Fitting a minibinder to a winged helix-turn-helix domain

The surface covered by the binder was mostly helical, with an exposed phenylalanine, a loop bearing neighbouring methionines, and a scattering of arginines and histidines. It belonged to a winged helix-turn-helix domain-containing protein from Nitrosomonadales. Every structure and binding effect we will discuss came from computation, not from measurement.

The target sequence: MDNKNGNAPLAGKGEGKKTRSNFNSFEAQRQRLMDWFRTHGMIDTITARRDLDIMMPAARVHELRHRHGHQIDLVWVQQPTDCGRLHRVGQYVFHPEA

The starting binder, 84 residues long: MSELAKRIKAKFSPKGLEKFEKQLEEQSKNAKASDRELVKVGEAILKLINGEISDEEFLKLIKKYYPEVADNPELLIDPFNDED

Computed backbone of the complex, before any changes:
């Protein structure tokens, strides 16, 4: 027995196209970044761009620091690239509030 | 084009710049009012690259919204410092 609740969207004509498929708002980026911080404690900026789809990681961290009061430190680390060269990469380190 | 605009443009491939433009346009449609000022910084990056604003106008926005990177605005885009 199927249970229909509430205001289910109609399966009507003209619904051949999604209204929205990917939503990468700044708010969503901040939420993904905090989830990562709570799980891993830190993130480098290459990972933020590549894995979290955050094109401007420094901007999101600034917002987390100043809008939400989170304690996030920036350190510079050297990491090898795919060709073996070392690059100085920004790494953000999250400190949970006590 | 100014030297600052050249440095910032160099942080994008042509495909990356198109992706940035598309993502920014979508964010401007969906952003809450509190985030719309932050979208303006992204738009200013595009305007700087296109020669539509001066370095001075661009740096005023960076100093206002992201003062921590005002000396190196390319850090908003390029997550690493590397010698080319």
């Amino acid at each position: 027995m199927d249970n229909k609740n509430g205001n289910a969207p109609l399966a009507g004509k003209g619904e051949g196209k999604k209204t929205r498929s990917n939503f990468n708002s700044f708010e969503a980026q901040r939420q993904r970044l905090m989830d990562w911080f709570r799980t891993h404690g830190m993130i480098d900026t290459i990972t933020a761009r590549r894995d979290l789809d955050i094109m401007m990681p420094a901007a999101r961290v600034h917002e987390l620091r100043h809008r939400h009061g989170h304690q996030i430190d920036l350190v510079w680390v050297q990491q090898p690239t795919d060709c073996g060269r070392l690059h100085r990469v920004g790494q953000y380190v999250f400190h949970p509030e006590a | 084009m100014s030297e600052l605009a050249k440095r910032i443009k160099a942080k994008f491939s042509p495909k990356g710049l198109e992706k940035f433009e598309k993502q920014l346009e979508e964010q401007s449609k969906n952003a809450k009012a509190s985030d719309r000022e932050l979208v303006k910084v992204g738009e200013a990056i595009l305007k700087l690259i296109n020669g539509e604003i001066s370095d001075e106008e661009f740096l005023k926005l960076i100093k206002k919204y992201y003062p921590e990177v005002a000396d190196n605005p390319e850090l908003l885009i390029d997550p690493f410092n590397d010698e080319d």

At the outset, the binder's second and third helices met the target around F26, while its long C-terminal loop ran past target H62, A59 and R49. Each variant was made from the best design so far, which we will call the parent sequence, and compared with it.

Against the target, the Q27S+V69T variant was predicted to perform better than the parent sequence. In the binder's second helix, serine kept the glutamine's hydrogen bond to the target N24 backbone and its contact with target F26, but no longer touched target S25. Loop position 69 made no steady contact before or after. Neither mutation could be credited alone, and both were carried forward.

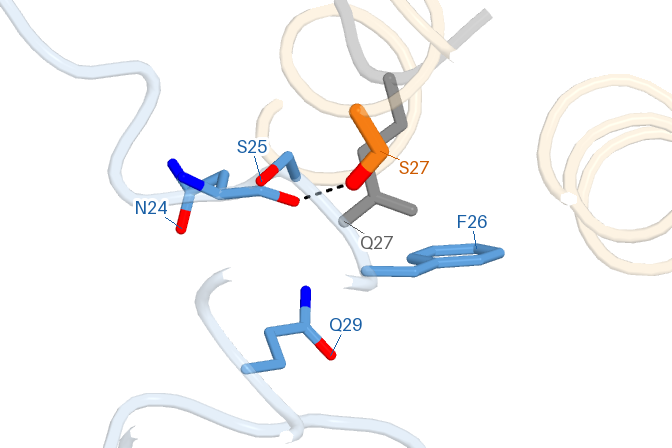
Q27S beside target N24, S25, F26 and Q29, with the old side chain gray, the new one orange and target residues blue. Each close-up shows one of several predicted models, with close polar atoms joined by dashes; the text goes by what most predictions agree on, which may be fewer bonds.

On the matter of Q23M+D35E, predicted binding suffered badly. Binder Q23, in the second helix, had hydrogen-bonded to the target D53 backbone; methionine lay against target R49 and M55 instead. Binder D35, in the third helix, had touched target F26 and formed salt bridges with R30 and R67; glutamate merely grazed target S25. The pose shifted, and either loss of polar anchoring could have been responsible.

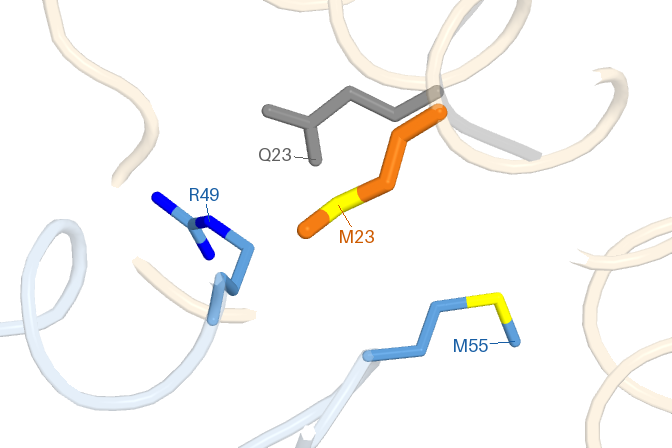
Q23M with target R49 and M55, the old binder laid onto the new pose.

D35S+L76H on the binder sent predicted binding far below that of the parent sequence. No reliable pose emerged, so we can only consider what was removed: the aspartate's charge, which had paired with target R30 and R67, and a loop leucine that had rested on target M56 and A59. The blame could not be divided.

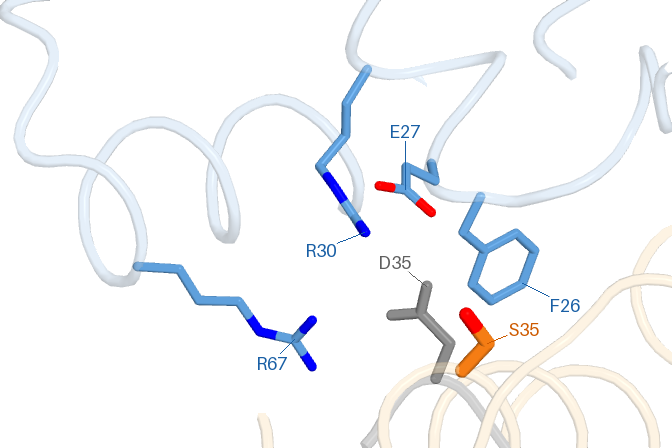
D35S laid onto the earlier pose, with target F26, E27, R30 and R67.

The computation for S27D gave weaker binding to the target. Aspartate touched target S25 but lost the serine's contact with F26 and its bond to the target N24 backbone. That fitted the chemistry, since a carboxylate cannot donate a hydrogen bond as a hydroxyl can.

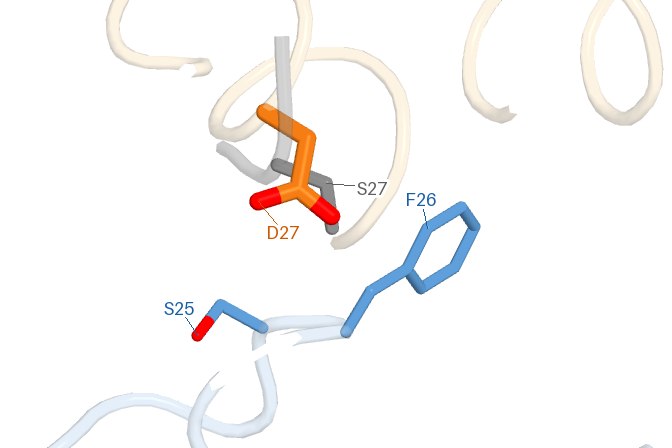
S27D with target S25 and F26, the old binder laid onto the new pose.

The L75A variant was predicted to outperform the parent sequence against the target. This loop position only brushed target A58, whether leucine or alanine. Elsewhere, binder Q23 gained a hydrogen bond to target N24, and binder Y66 and E68 settled against target E63 and H66, respectively. Trimming a little-used side chain may have let the loop sit better. L75A joined the parent sequence.

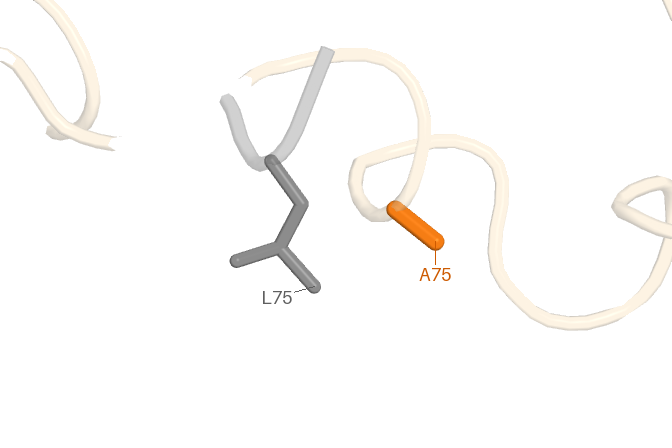
L75A, with no target residue close enough to be drawn.

As for L76E, modelled binding suffered severely. The binder's leucine had lain against target A59 and H62, with a backbone-to-backbone hydrogen bond to A59. Glutamate held no steady contact, and the pose moved despite a new salt bridge from binder D82 to target R49. This patch apparently preferred a nonpolar partner.

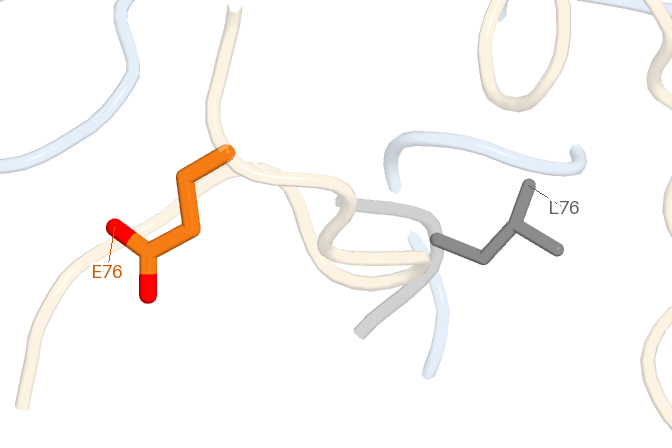
L76E, the old binder laid onto the new pose, with no target residue near enough to draw.

With E26S on the binder, predicted binding was probably down. The glutamate, in the second helix, had bonded through its backbone to target N22; serine instead bonded to the target S21 backbone and touched N24. Binder Q23 lost its bond to target N24, and binder L76 its backbone bond to target A59, so any cost may have been indirect.

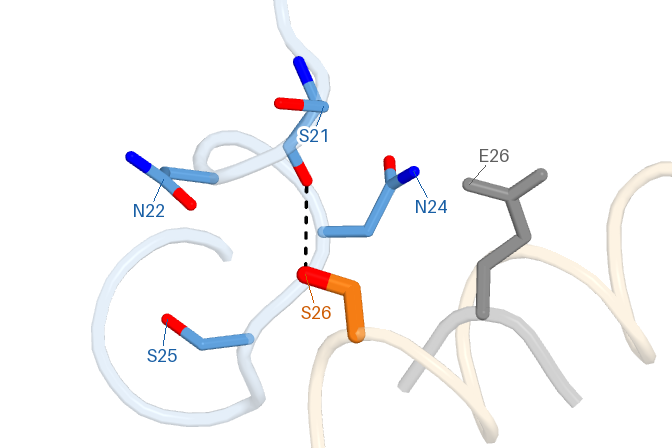
E26S with target S21, N22, N24 and S25.

Computed binding for S27I+K32P was far weaker. Isoleucine touched target N24, S25 and F26, but could not make the hydrogen bonds that serine, in this parent sequence, made to the target N24 backbone and Q29. Binder loop position 32 only skimmed target E27 either way, though proline could have constrained the backbone. Their separate effects were unknown.

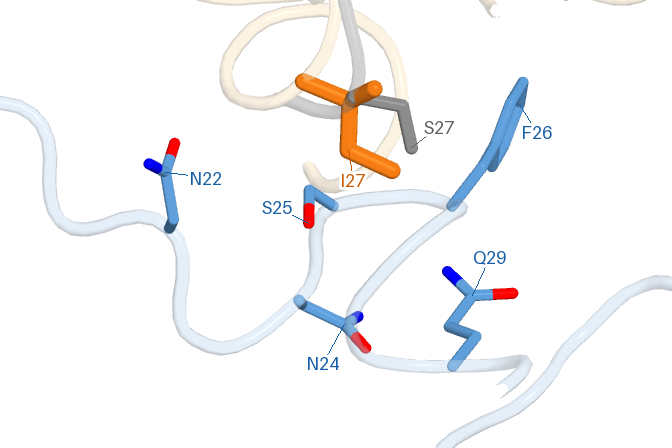
S27I with target N22, N24, S25, F26 and Q29.

Against the target, the P79W variant performed worse than the parent sequence in the prediction. The binder's loop proline had rested on target W76, whereas tryptophan reached to target R49 and M55. Several contacts from the binder's second helix disappeared, suggesting that the larger ring, or the loss of proline's stiffness, disturbed the wider fit.

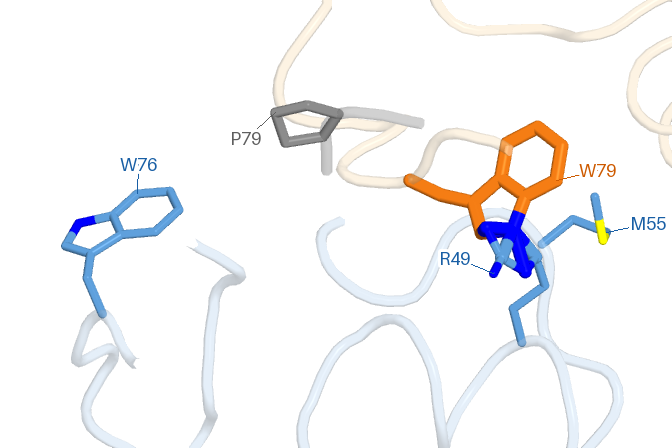
P79W with target R49, M55 and W76.

When it came to Q23A, predicted binding suffered. The binder's glutamine had hydrogen-bonded to target N24 and Q29 and to the backbone of target D53 and M55. Alanine kept only a contact with N24. Like methionine earlier, it lacked the amide that seemed to tie these parts of the target to the binder.

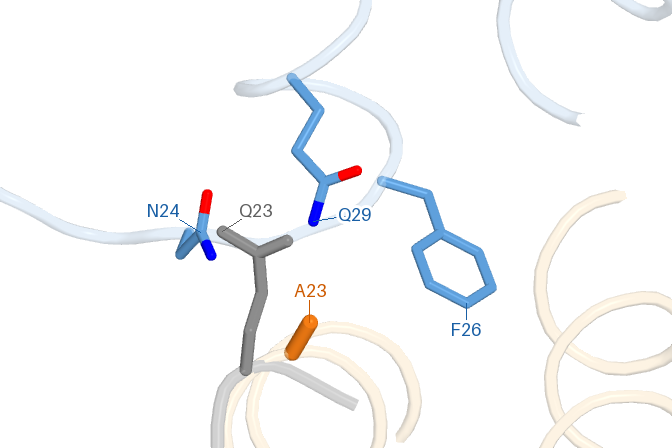
Q23A with target N24, F26 and Q29, the old binder laid onto the new pose.

E26D on the binder brought modelled binding down from the parent sequence. Aspartate hydrogen-bonded to target N24 in place of the backbone bond to target N22, while binder Q23 lost its bonds to target N24 and the M55 backbone. Keeping the charge was not enough; both shorter residues tried here may have unsettled the neighbouring glutamine.

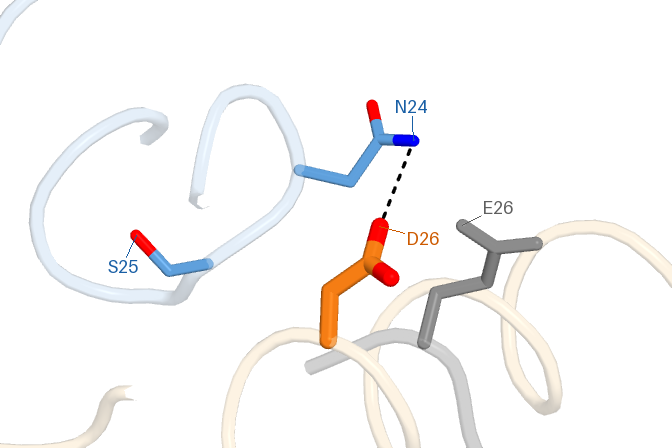
E26D with target N24 and S25.

For L24I, the computed result was weaker binding. Either side chain reached target F26 from the binder's second helix, but with isoleucine, binder Q23 lost its bonds to target N24 and the D53 and M55 backbone. Branching close to the main chain may have nudged the helix.

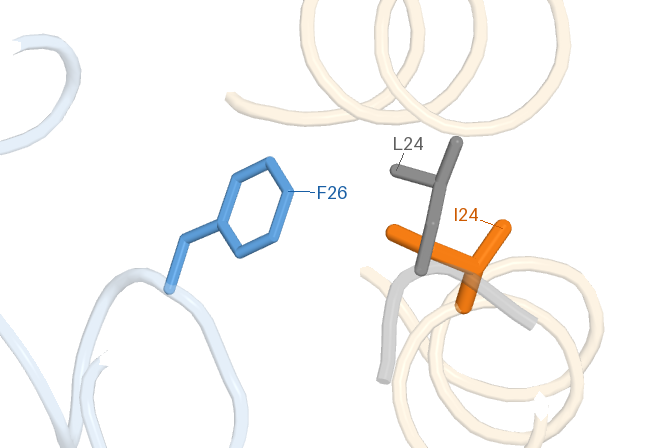
L24I with target F26.

The S27T variant was expected to do worse against the target than the parent sequence. Threonine preserved the bond to the target N24 backbone and the contact with F26, but lost the bond to target Q29 and now touched S25. So had glutamine, aspartate and isoleucine, which suggested a space best suited to something as small as serine.

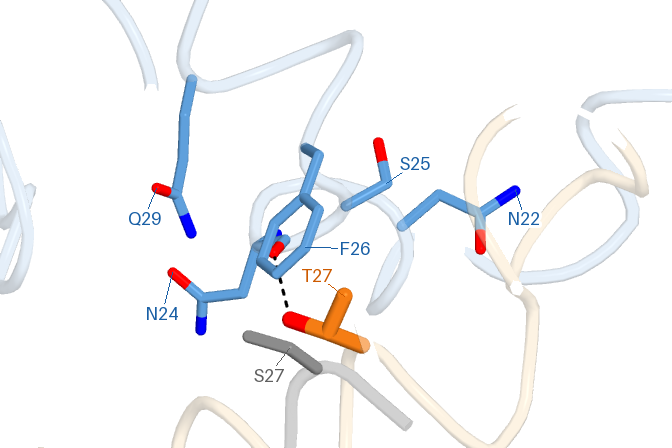
S27T with target N22, N24, S25, F26 and Q29.

On the matter of V39T, predicted binding suffered greatly. Threonine, in the binder's third helix, still touched target F26, but binder L24 lost hold of that ring, and binder D35 came close to the like charge of target E27. A hydroxyl in place of a methyl probably spoiled the hydrophobic cluster around the phenylalanine.

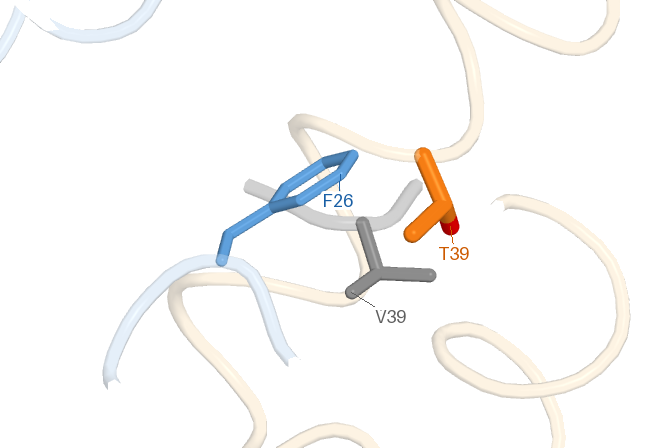
V39T with target F26.

Y66F on the binder left predicted binding far beneath the parent sequence. The loop tyrosine had lain against target H62 and E63 and hydrogen-bonded to E63. Phenylalanine stayed on H62 and touched target A59, but let go of E63. Only a hydroxyl had been removed, so that bond was likely an important anchor.

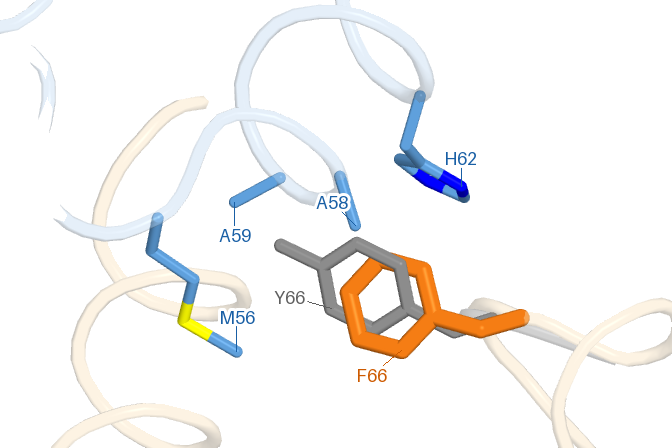
Y66F with target M56, A58, A59 and H62, the old binder laid onto the new pose.

Computed for L46A was far tighter binding to the target. Neither residue at this position in the binder's third helix made steady target contact. Binder D78 gained a hydrogen bond to target T45 and binder F80 a contact with target M56, while the Q23 bond to target N24 and the L76 backbone bond to target A59 were lost. These exchanges did not explain so large a gain, though the binder may have repacked internally. L46A was carried forward.

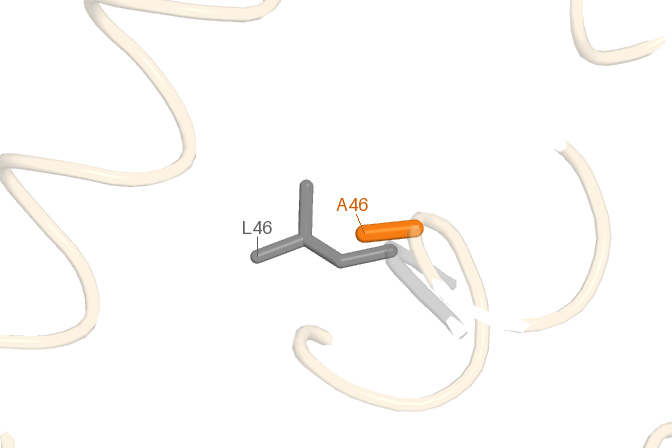
L46A, with no target residue close enough to be drawn.

Against the target, the S34E variant was predicted to perform far worse than the parent sequence. Serine, early in the binder's third helix, had hardly reached target R67, and glutamate formed a salt bridge with it. But the pose shifted, separating binder S27 from target Q29 and binder F12 from target M56. The new ion pair seemingly came at the expense of the overall fit.

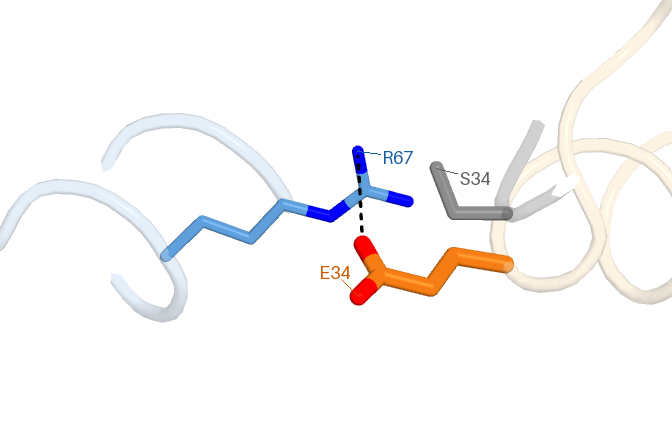
S34E with target R67.

As for S27T, now on the parent sequence containing L46A, predicted binding suffered. Threonine again kept the bond to the target N24 backbone, lost the one to Q29 and touched S25. Binder F12 and I77 also slipped off target M56. The extra methyl group appeared to be a poor fit in both backgrounds.

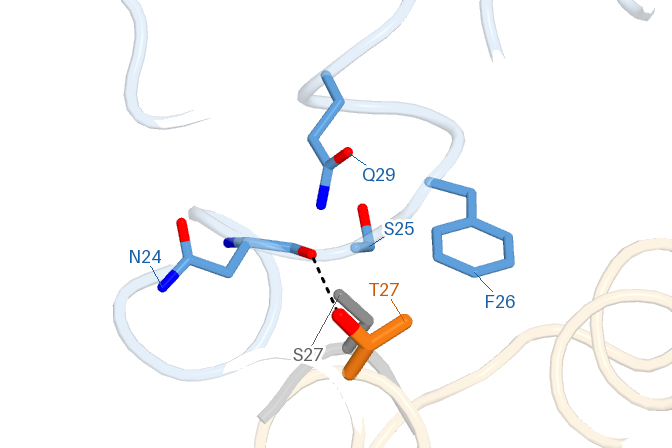
S27T with target N24, S25, F26 and Q29.

The best design overall was therefore Q27S+L46A+V69T+L75A. It was predicted to bind far better than the starting binder, and its interface was modelled with confidence.

The final sequence: MSELAKRIKAKFSPKGLEKFEKQLEESSKNAKASDRELVKVGEAIAKLINGEISDEEFLKLIKKYYPETADNPEALIDPFNDED

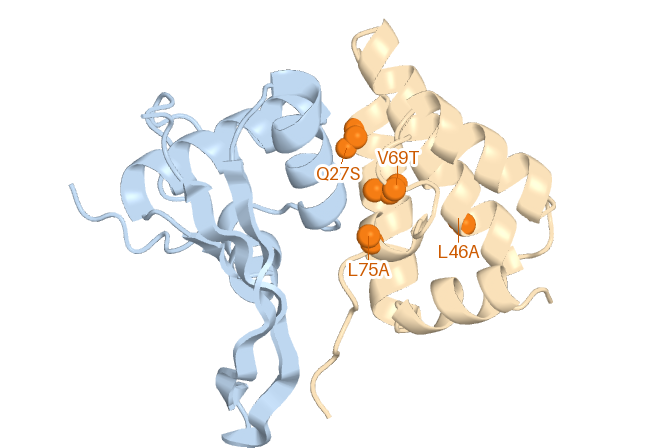
The final complex, with the target pale blue, the binder pale orange and side chains that differ from the start as orange spheres.

So what did this target want from a binder? The predictions favored a nonpolar cradle for target F26, built from binder L24, L38 and V39, where even isoleucine at 24 or threonine at 39 was costly. Beside it they favored precise hydrogen bonding: glutamine at binder 23 for the target D53 and M55 backbone, a small serine at 27 for the target N24 backbone and Q29, and glutamate over shorter residues at 26. Binder D35, paired with target R30, looked worth keeping, although it was only changed alongside other mutations.

In the binder's long loop, the predictions favored tyrosine at 66 for target E63, leucine at 76 for target A59 and H62, and proline over tryptophan at 79. In the final model, binder D78 also bonded to target T45 and Y92, while binder F12, F20, I77 and F80 gathered around target M56, though none of these was varied. Alanine was preferred to leucine at binder 46 and 75, where there was little or no direct contact. The things to avoid were extra bulk at 27, polarity at 39, a negative charge at 76, loss of the hydroxyl at 66, and a salt bridge from 34 gained at the price of the pose.